The binder covers a mixed patch of helix and loop on its target, a DinB-like domain-containing protein from Capnocytophaga. Acidic side chains dot this surface, and beside them a helix displays leucine, serine, tyrosine and glutamine. The binder is an antibody Fv with heavy (HC) and light (LC) variable domains.

Target sequence: MDTLILKTQFEANFGLILKNLEGISAEESLIFPQNEANCVNWLLGHLIYSRNLVLKILGKNSVWNDEHFAFYGRYINAKDVTEKLIDFELLKSYFQQTYKPLMDGLEQFENQPKSNIVELSFLSLHEIYHCGQIGYARRLLGKEGMIK

Starting binder: VH: DVQLQESGPSLVKPSQTLSLTCSVTGDSVSKDSWSWIRKFPGNRLEYMGYVRLLRGAIYNPSLKSRISITRDTSKNQYYLDLNSVTTEDTATYYCANRILDYWGQGTLVTVSA VL: DIVLTQSPATLSVTPGNSVSLSCRASQSVDIALHWYQQKSHESPRLLIKFANELVSGIPSRFSGSGSGTDFTLSINSVETEDFGMYFCQQGLSKIFTFGGGTKLEIK

Computed backbone of the complex, before any changes:
């Protein structure tokens, strides 16, 4: 039961995030909607950071070197790390690489403590929250909404 | 789709400035960052730098005091200026987008007296 | 700077045989390693991006593998059109670097 629900959520999130990224160029991904709002580049990097936390819970390796990309982590204001942000195509490649190990780990997810299940549930909701932020940012860039 | 075309002189004298233009068609220069690369005799490739829309250019440190990469979005072009050239700057110069999946045809620039 | 070392410098092969080209990075570039083909009087052509992603329109006989510091480009059943120069490129740092190239030539 818990495995099916979590797998369904993370798979749906992956597809929705990809839909919201369609047609956003590398330079557009670096445009900040407002002074305090995060750009699409940082939001995608933050989603990869969060998926690496999921992979850790599932006993899988991160798709990147966590120390090298800590500027996508918690408590970071994207405008303070603008010059560190990496190429958008590299981010998209890292994001694609999270899919298989995450789905495999959920398929093999057995005998986990309740705290892991709760944390995975929150991380799934955290993904859709940031997916919504990307959707809003794409509208501000003048693009069609992909999730209606 | 996206096409890039270099233009500029094929012969430049030592101590002068090498100036090249890259014309971009099929997409807006404002949607990507844009690179200059050169290939020396002997097949050594060097990434010279790139220009971004909002934050200026990033240059190879080996060229920083001599190089300028700029853009003109109204003409859909970007430019290379390399100051104080020597015969060691003789190379084929390429324009390309940031991730190097679109390249111009290349233009050979010879630096000689 | 991240130095990329390609080996061998020249590889002679009879068409129909398979080959592997090596690229070694002086420090980890994670997956940010790309492969290019350049024939005489042509621009470089991107073959493989991000270590193992085949670019659209490139024949399936080309494949890439590796991560970190050791990378391989494989060509199954080399065809006469495949002869030329092959370069690897790291895309991790702001200023990219290239390997010295491997010349693939007919035996």
């Amino acid at each position: 039961m818990d495995t099916l629900i979590l797998k369904t959520q993370f798979e749906a999130n992956f597809g929705l995030i990809l839909k919201n990224l369609e047609g956003i160029s590398a330079e557009e991904s670096l445009i900040f909607p407002q002074n305090e709002a995060n750009c699409v580049n940082w939001l995608l990097g933050h989603l990869i950071y969060s998926r690496n936390l999921v992979l850790k819970i599932l006993g899988k390796n991160s798709v990147w070197n966590d120390e090298h990309f800590a500027f996508y982590g918690r408590y970071i204001n994207a405008k303070d790390v603008t010059e560190k942000l990496i190429d958008f195509e590299l981010l998209k490649s890292y994001f694609q690489q999270t899919y298989k190990p995450l789905m495999d780990g959920l398929e093999q997810f057995e005998n986990q403590p309740k705290s892991n299940i709760v944390e995975l549930s929150f991380l799934s909701l955290h993904e859709i929250y940031h997916c919504g932020q990307i959707g809003y940012a794409r509208r501000l860039l003048g693009k069609e909404g992909m999730i209606k | 789709d996206v096409q890039l075309q270099e233009s500029g002189p094929s012969l430049v004298k030592p101590s002068q400035t090498l100036s090249l233009t890259c014309s971009v068609t099929g997409d807006s220069v404002s949607k990507d960052s844009w690179s200059w690369i050169r290939k020396f005799p002997g097949n050594r490739l060097e990434y010279m730098g790139y220009v971004r829309l909002l934050r200026g250019a990033i240059y190879n440190p080996s060229l920083k005091s001599r190089i300028s990469i700029t853009r003109d979005t109204s003409k859909n072009q970007y430019y290379l200026d390399l100051n104080s050239v020597t015969t060691e700057d003789t190379a084929t110069y390429y324009c390309a987008n940031r991730i190097l999946d679109y390249w111009g045809q290349g233009t050979l620039v010879t630096v000689s007296a | 700077d991240i130095v990329l070392t390609q080996s061998p410098a020249t590889l002679s092969v009879t068409p129909g045989n398979s080959v592997s080209l090596s690229c070694r990075a002086s420090q980890s570039v994670d997956i940010a390693l790309h492969w290019y083909q350049q024939k005489s009087h042509e621009s470089p052509r991107l073959l493989i991006k991000f270590a193992n992603e085949l670019v659209s329109g490139i024949p399936s006989r080309f494949s890439g593998s590796g991560s970190g510091t050791d990378f391989t480009l494989s060509i199954n059943s080399v065809e006469t059109e495949d002869f030329g120069m092959y370069f690897c490129q790291q895309g991790l740092s702001k200023i990219f670097t290239f390997g010295g190239g491997t010349k693939l030539e007919i035996k």

Every structure and binding change here comes from a prediction model, with nothing measured in the lab. Numbering runs sequentially along each chain; residues marked HC or LC are the binder's, and all others are the target's.

At the start, the HC loops meet Ser25, Glu27, Leu30 and Glu89 and form salt bridges to Glu83 and Asp87. The LC mainly covers the helix from Glu89 to Gln97. Each step edits the incumbent, the best design so far.

## Step 1: HC 30, HC 56 and LC 31

Should the binder carry threonine in place of HC Ser30, proline in place of HC Gly56 and phenylalanine in place of LC Ile31, its predicted affinity rises. All three edits enter the incumbent.

HC residue 30 still only grazes Glu27, and HC residue 56 makes no lasting contact either way. In CDR-L1, isoleucine lay against Leu90, Tyr94 and Gln97, whereas phenylalanine rests on Gln97 alone. LC Ala32 also slips off Leu90, and LC Glu53 loses its hydrogen bond to Ser93. These contacts do not explain the gain, and no single edit can claim it.

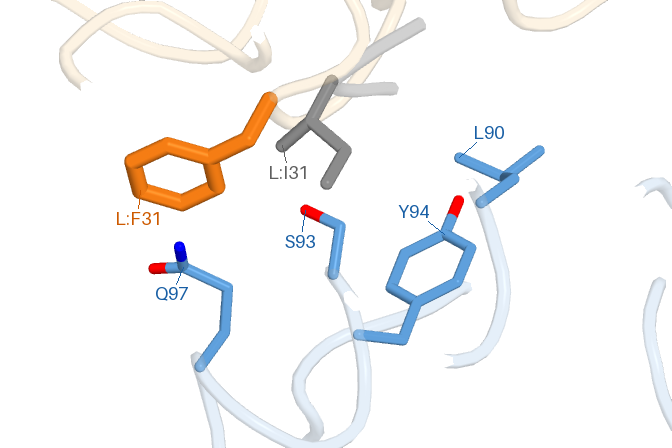
Phenylalanine in place of LC Ile31 near Leu90, Ser93, Tyr94 and Gln97, with the old side chain gray, the new one orange and target residues blue. Dashes in these pictures mark polar contacts in a single prediction; some don't hold up in repeat predictions, and the text doesn't count them.

## Step 2: HC 98 and LC 50

The predicted binding verdict on leucine in place of HC Arg98 and tyrosine in place of LC Phe50: much worsened. The incumbent stays.

The arginine, in CDR-H3, forms a salt bridge with Asp87, which leucine cannot do. The phenylalanine, in CDR-L2, lies across Glu89, Leu90 and Ser93, where an added hydroxyl might not fit. The model cannot place this variant reliably, so either edit could be responsible.

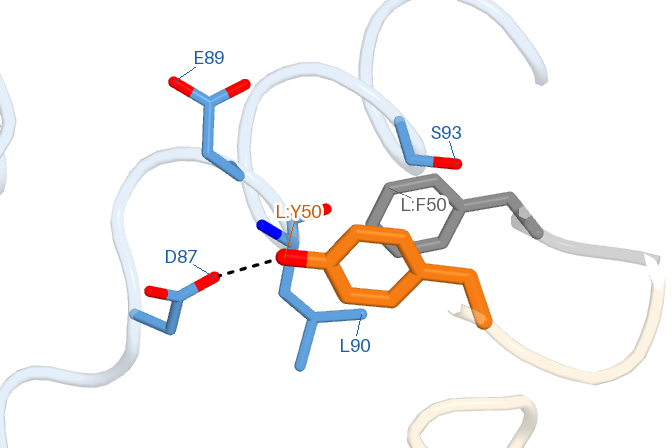
Tyrosine in place of LC Phe50, with Asp87, Glu89, Leu90 and Ser93.

## Step 3: HC 52, 53 and 99

Histidine in place of both HC Arg52 and HC Leu53, with arginine in place of HC Ile99, is predicted to reduce affinity sharply. The edits are dropped.

In the incumbent, these residues respectively bridge to Glu83, lean on Glu27 and lean on Glu89. Histidine is shorter than arginine and mostly uncharged, making it a doubtful partner for Glu83. An arginine near Glu89 sounds attractive, but with no trustworthy pose its own effect is unknown.

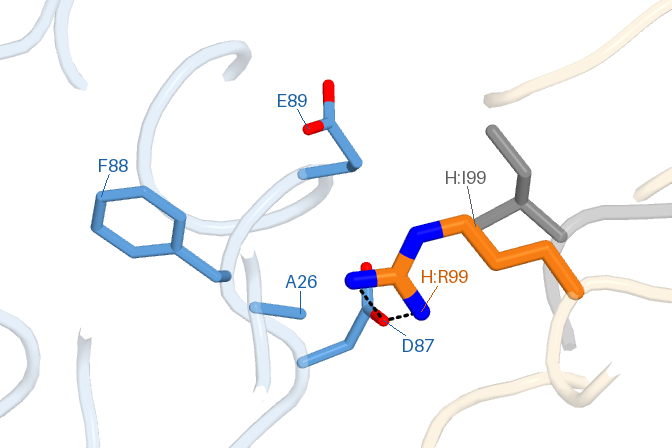
Arginine in place of HC Ile99, with Ala26, Asp87, Phe88 and Glu89.

## Step 4: HC 32, HC 52 and LC 91

In this binder, glutamate in place of HC Asp32, leucine in place of HC Arg52 and alanine in place of LC Gly91 greatly reduce modelled binding. None is kept.

HC Asp32 only brushes Glu27, and LC Gly91 only brushes Leu90. The variant's placement is uncertain, but the clearest chemical loss is the charge that paired with Glu83.

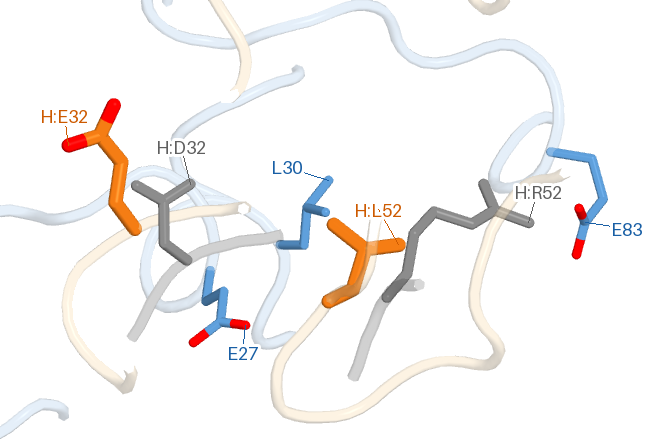
Leucine in place of HC Arg52 and glutamate in place of HC Asp32, with Glu27, Leu30 and Glu83.

## Step 5: HC 98 and LC 92

The model says lysine in place of HC Arg98 and methionine in place of LC Leu92 weaken the interface severely. The incumbent holds.

Lysine keeps the positive charge but lacks the flat guanidinium group that can offer Asp87 two hydrogen bonds. Shape may therefore matter alongside charge. Still, no dependable pose emerges, and the edit to LC Leu92, which skims Leu90 and Tyr94, could contribute.

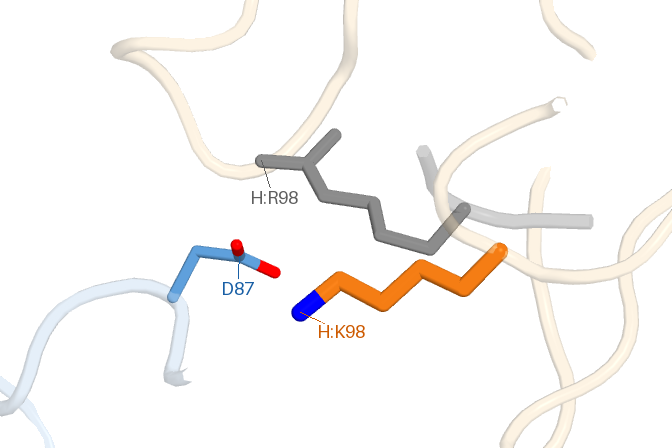
Lysine in place of HC Arg98, with Asp87.

## Step 6: LC 31 and 32

With tyrosine in place of LC Phe31 and leucine in place of LC Ala32, the binder is predicted to bind far less tightly. Both edits are discarded.

The phenylalanine rests on Gln97, and the alanine sits at the edge of Leu90. Enlarging both may crowd CDR-L1 against the helix, though the model gives no firm arrangement to check.

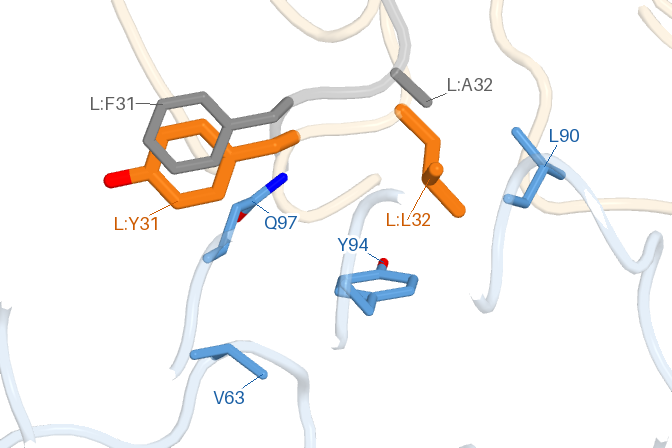
Tyrosine in place of LC Phe31 and leucine in place of LC Ala32, with Val63, Leu90, Tyr94 and Gln97.

## Step 7: HC 52, HC 58 and LC 31

Should the binder carry asparagine in place of both HC Arg52 and HC Ile58, plus glutamine in place of LC Phe31, its expected affinity falls steeply. The incumbent is unchanged.

Neutral amides replace the charge facing Glu83, an isoleucine that just reaches that same glutamate, and the ring on Gln97. The complex is left unresolved, and the three effects cannot be separated.

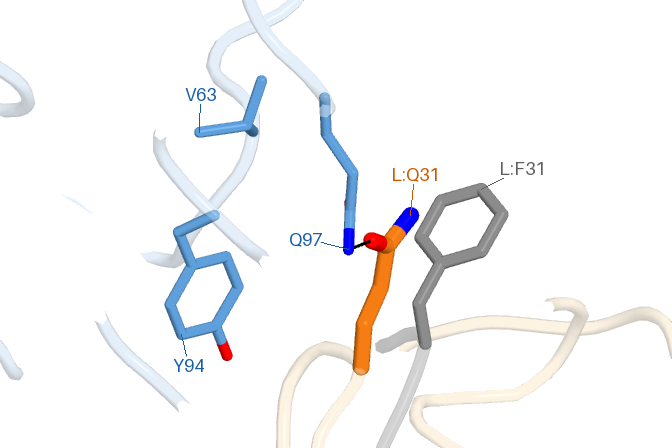
Glutamine in place of LC Phe31, with Val63, Tyr94 and Gln97.

## Step 8: HC 99

The predicted binding verdict on methionine in place of HC Ile99: improved. This variant becomes the incumbent.

Isoleucine lay against Glu89 only, while methionine reaches both Glu89 and Asp87. Its longer, unbranched side chain probably settles more easily along the two. As the only edit, it earns the credit, and it shows that an uncharged side chain can suit an acidic patch.

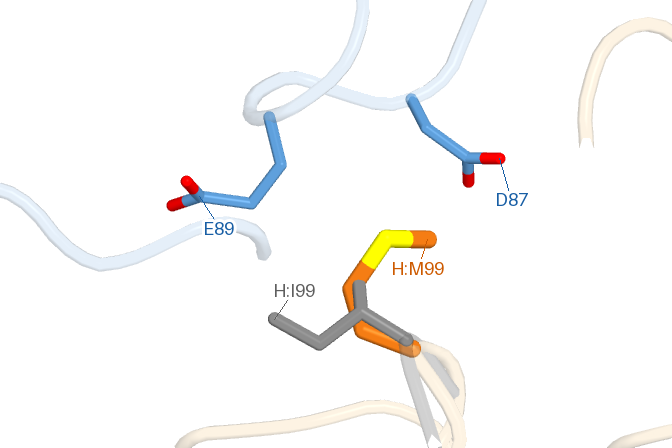
Methionine in place of HC Ile99, with Asp87 and Glu89.

## Step 9: LC 50

For the modelled complex, leucine in place of LC Phe50 is a strongly affinity-reducing change. The phenylalanine stays.

Its ring spans Glu89, Leu90 and Ser93, and with leucine the model finds no convincing pose. Hydrophobicity alone seems insufficient. Together with the tyrosine variant in step 2, this suggests a preference for a flat, unsubstituted ring.

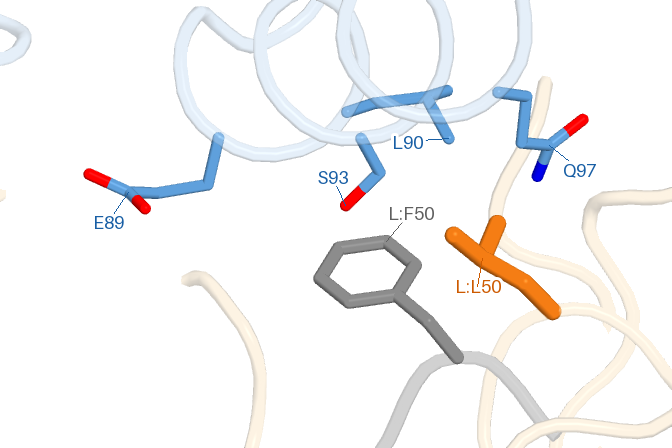
Leucine in place of LC Phe50, with Glu89, Leu90, Ser93 and Gln97.

## Step 10: HC 52

In this binder, glycine in place of HC Arg52 cuts predicted binding drastically. The edit is set aside.

Removing this CDR-H2 side chain leaves nothing to bridge to Glu83, and the model no longer docks the binder with confidence. Glycine may also loosen the loop, but the lost salt bridge is the simplest explanation shared with the earlier replacements here.

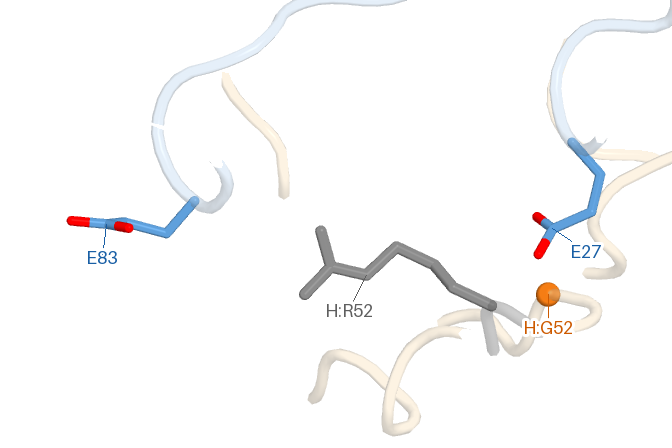
Glycine in place of HC Arg52, with Glu27 and Glu83.

## Step 11: LC 32 and 92

The model says tyrosine in place of LC Ala32 and glycine in place of LC Leu92 greatly weaken the interface. Neither goes forward.

Both original residues sit on the fringe of Leu90, and the leucine also skims Tyr94. The variant has no reliable pose. As in step 6, LC position 32 may lack room for a large side chain, although the glycine could also unsettle CDR-L3.

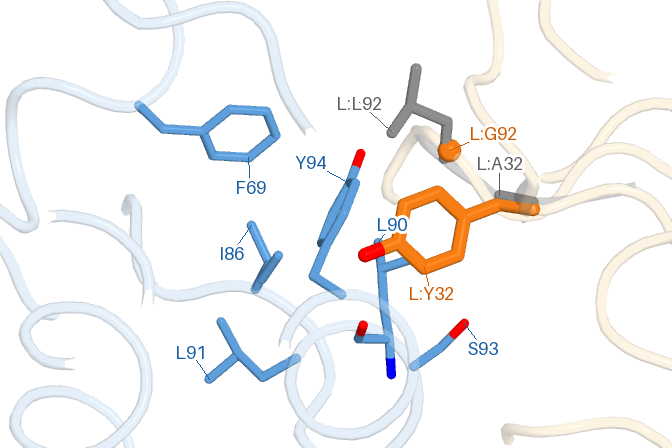
Tyrosine in place of LC Ala32 and glycine in place of LC Leu92, laid onto the earlier design's pose, with Phe69, Ile86, Leu90, Leu91, Ser93 and Tyr94.

## Step 12: HC 29 and 54

With isoleucine in place of HC Val29 and valine in place of HC Leu54, the binder is predicted to bind more tightly. Both edits join the incumbent.

HC residue 29 has no steady contact before or after. At HC position 54, leucine grazed Glu27 and the target's Ile31, while valine grazes only Glu27. The gain appears elsewhere, as a backbone-to-backbone hydrogen bond between HC Lys31 and Glu27. One or both edits may subtly reseat CDR-H1.

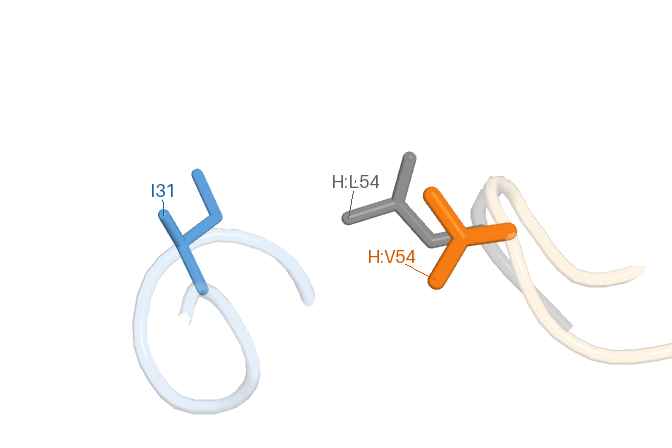
Valine in place of HC Leu54, with the target's Ile31.

## Step 13: HC 31, HC 55 and LC 31

Should the binder carry arginine in place of HC Lys31, glycine in place of HC Arg55 and isoleucine in place of LC Phe31, its predicted affinity drops a long way. The incumbent remains.

HC Arg31 keeps the hold on Ser25 and adds a salt bridge to Glu28 and a hydrogen bond to the Gly23 backbone. However, it loses the backbone bond to Glu27 and approaches the like-charged Lys143. Glycine gives up everything HC Arg55 did: packing against Leu30 and Thr82, and hydrogen bonding to the backbones of Thr82 and Leu85.

Meanwhile, LC Ile31 regains Leu90 and Tyr94, and the other LC contacts lost in step 1 return. The HC losses plausibly outweigh these gains, though no edit is isolated.

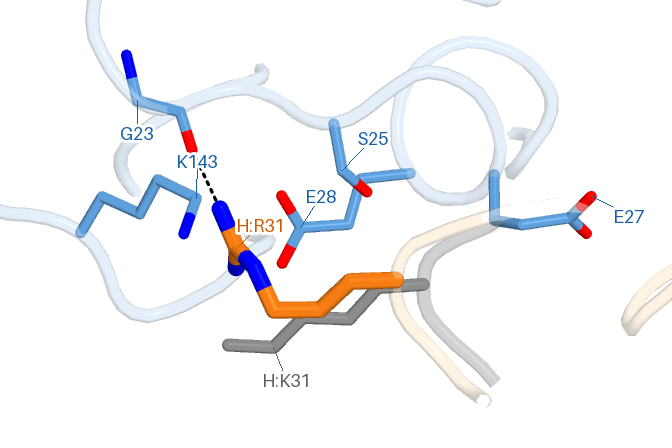
Arginine in place of HC Lys31, with Gly23, Ser25, Glu27, Glu28 and Lys143.

## Step 14: HC 52, LC 30 and LC 91

The predicted binding verdict on tyrosine in place of HC Arg52, serine in place of LC Asp30 and lysine in place of LC Gly91: far worse. All three are dropped.

Tyrosine cannot form the Glu83 salt bridge, and serine may not reproduce the aspartate's hydrogen bond and packing with Tyr94. Lysine adds bulk where glycine just meets Asp87 and Leu90. Without a credible pose, each remains only a suspect.

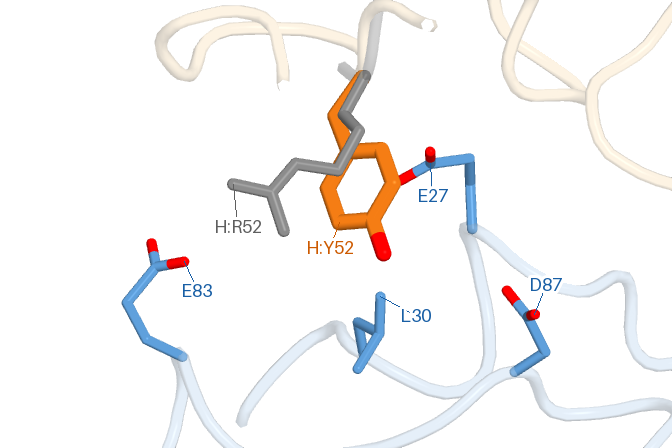
Tyrosine in place of HC Arg52, laid onto the earlier design's pose, with Glu27, Leu30, Glu83 and Asp87.

## Step 15: HC 52

For the modelled complex, glycine in place of HC Arg52, now tried on the updated incumbent, lowers affinity substantially. The arginine is retained.

This time there is a pose to inspect. The glycine backbone hydrogen bonds to Glu27, but the Glu83 salt bridge is gone. HC Lys31 also loses its backbone bond to Glu27, and LC Asp30 stops packing against Tyr94. The arginine thus seems to help seat both chains.

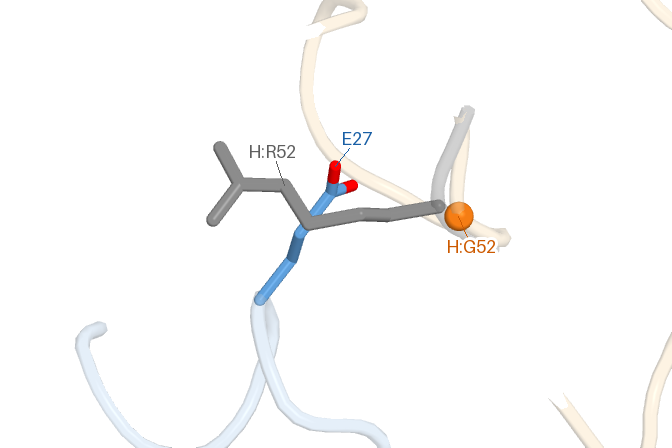
Glycine in place of HC Arg52, with Glu27, shown with the old binder laid onto the new pose.

## What this target wants

The best design is the one from step 12, with a confidently modelled interface and far better predicted binding than the start. It carries HC Ile29, HC Thr30, HC Val54, HC Pro56, HC Met99 and LC Phe31.

Final binder: VH: DVQLQESGPSLVKPSQTLSLTCSVTGDSITKDSWSWIRKFPGNRLEYMGYVRLVRPAIYNPSLKSRISITRDTSKNQYYLDLNSVTTEDTATYYCANRMLDYWGQGTLVTVSA VL: DIVLTQSPATLSVTPGNSVSLSCRASQSVDFALHWYQQKSHESPRLLIKFANELVSGIPSRFSGSGSGTDFTLSINSVETEDFGMYFCQQGLSKIFTFGGGTKLEIK

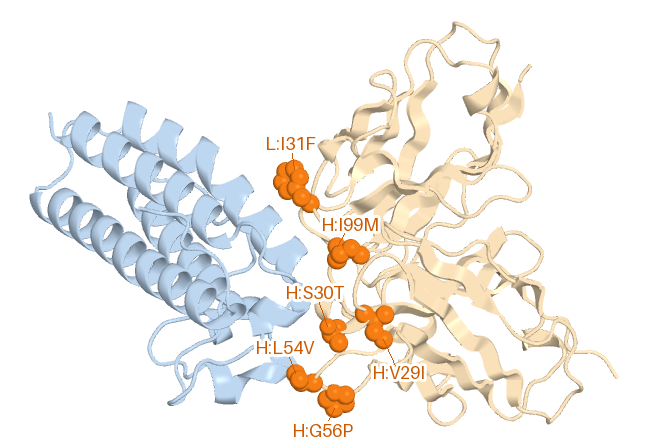
The whole final complex, with the target pale blue, the binder pale orange and side chains that differ from the start as orange spheres.

The predictions favor arginines facing the acidic loop. The case is strongest for HC Arg52 at Glu83, while HC Arg98 at Asp87 and HC Arg55 at the Thr82 and Leu85 backbones were only changed alongside other residues. Flexible methionine at HC position 99 suits Asp87 and Glu89. Nearby, HC Lys31, HC Ser33 and HC Leu53 hold Ser25 and Glu27 through hydrogen bonds and packing.

Along the helix, the predictions favor phenylalanine at LC position 50 and, less certainly, at LC position 31. LC Asp30 supplies a hydrogen bond to Tyr94, and LC Lys94 supplies one to the Glu83 backbone. The computed results argue against removing the arginines or trading LC Phe50 for leucine and, more tentatively, against adding bulk at LC positions 32 and 91.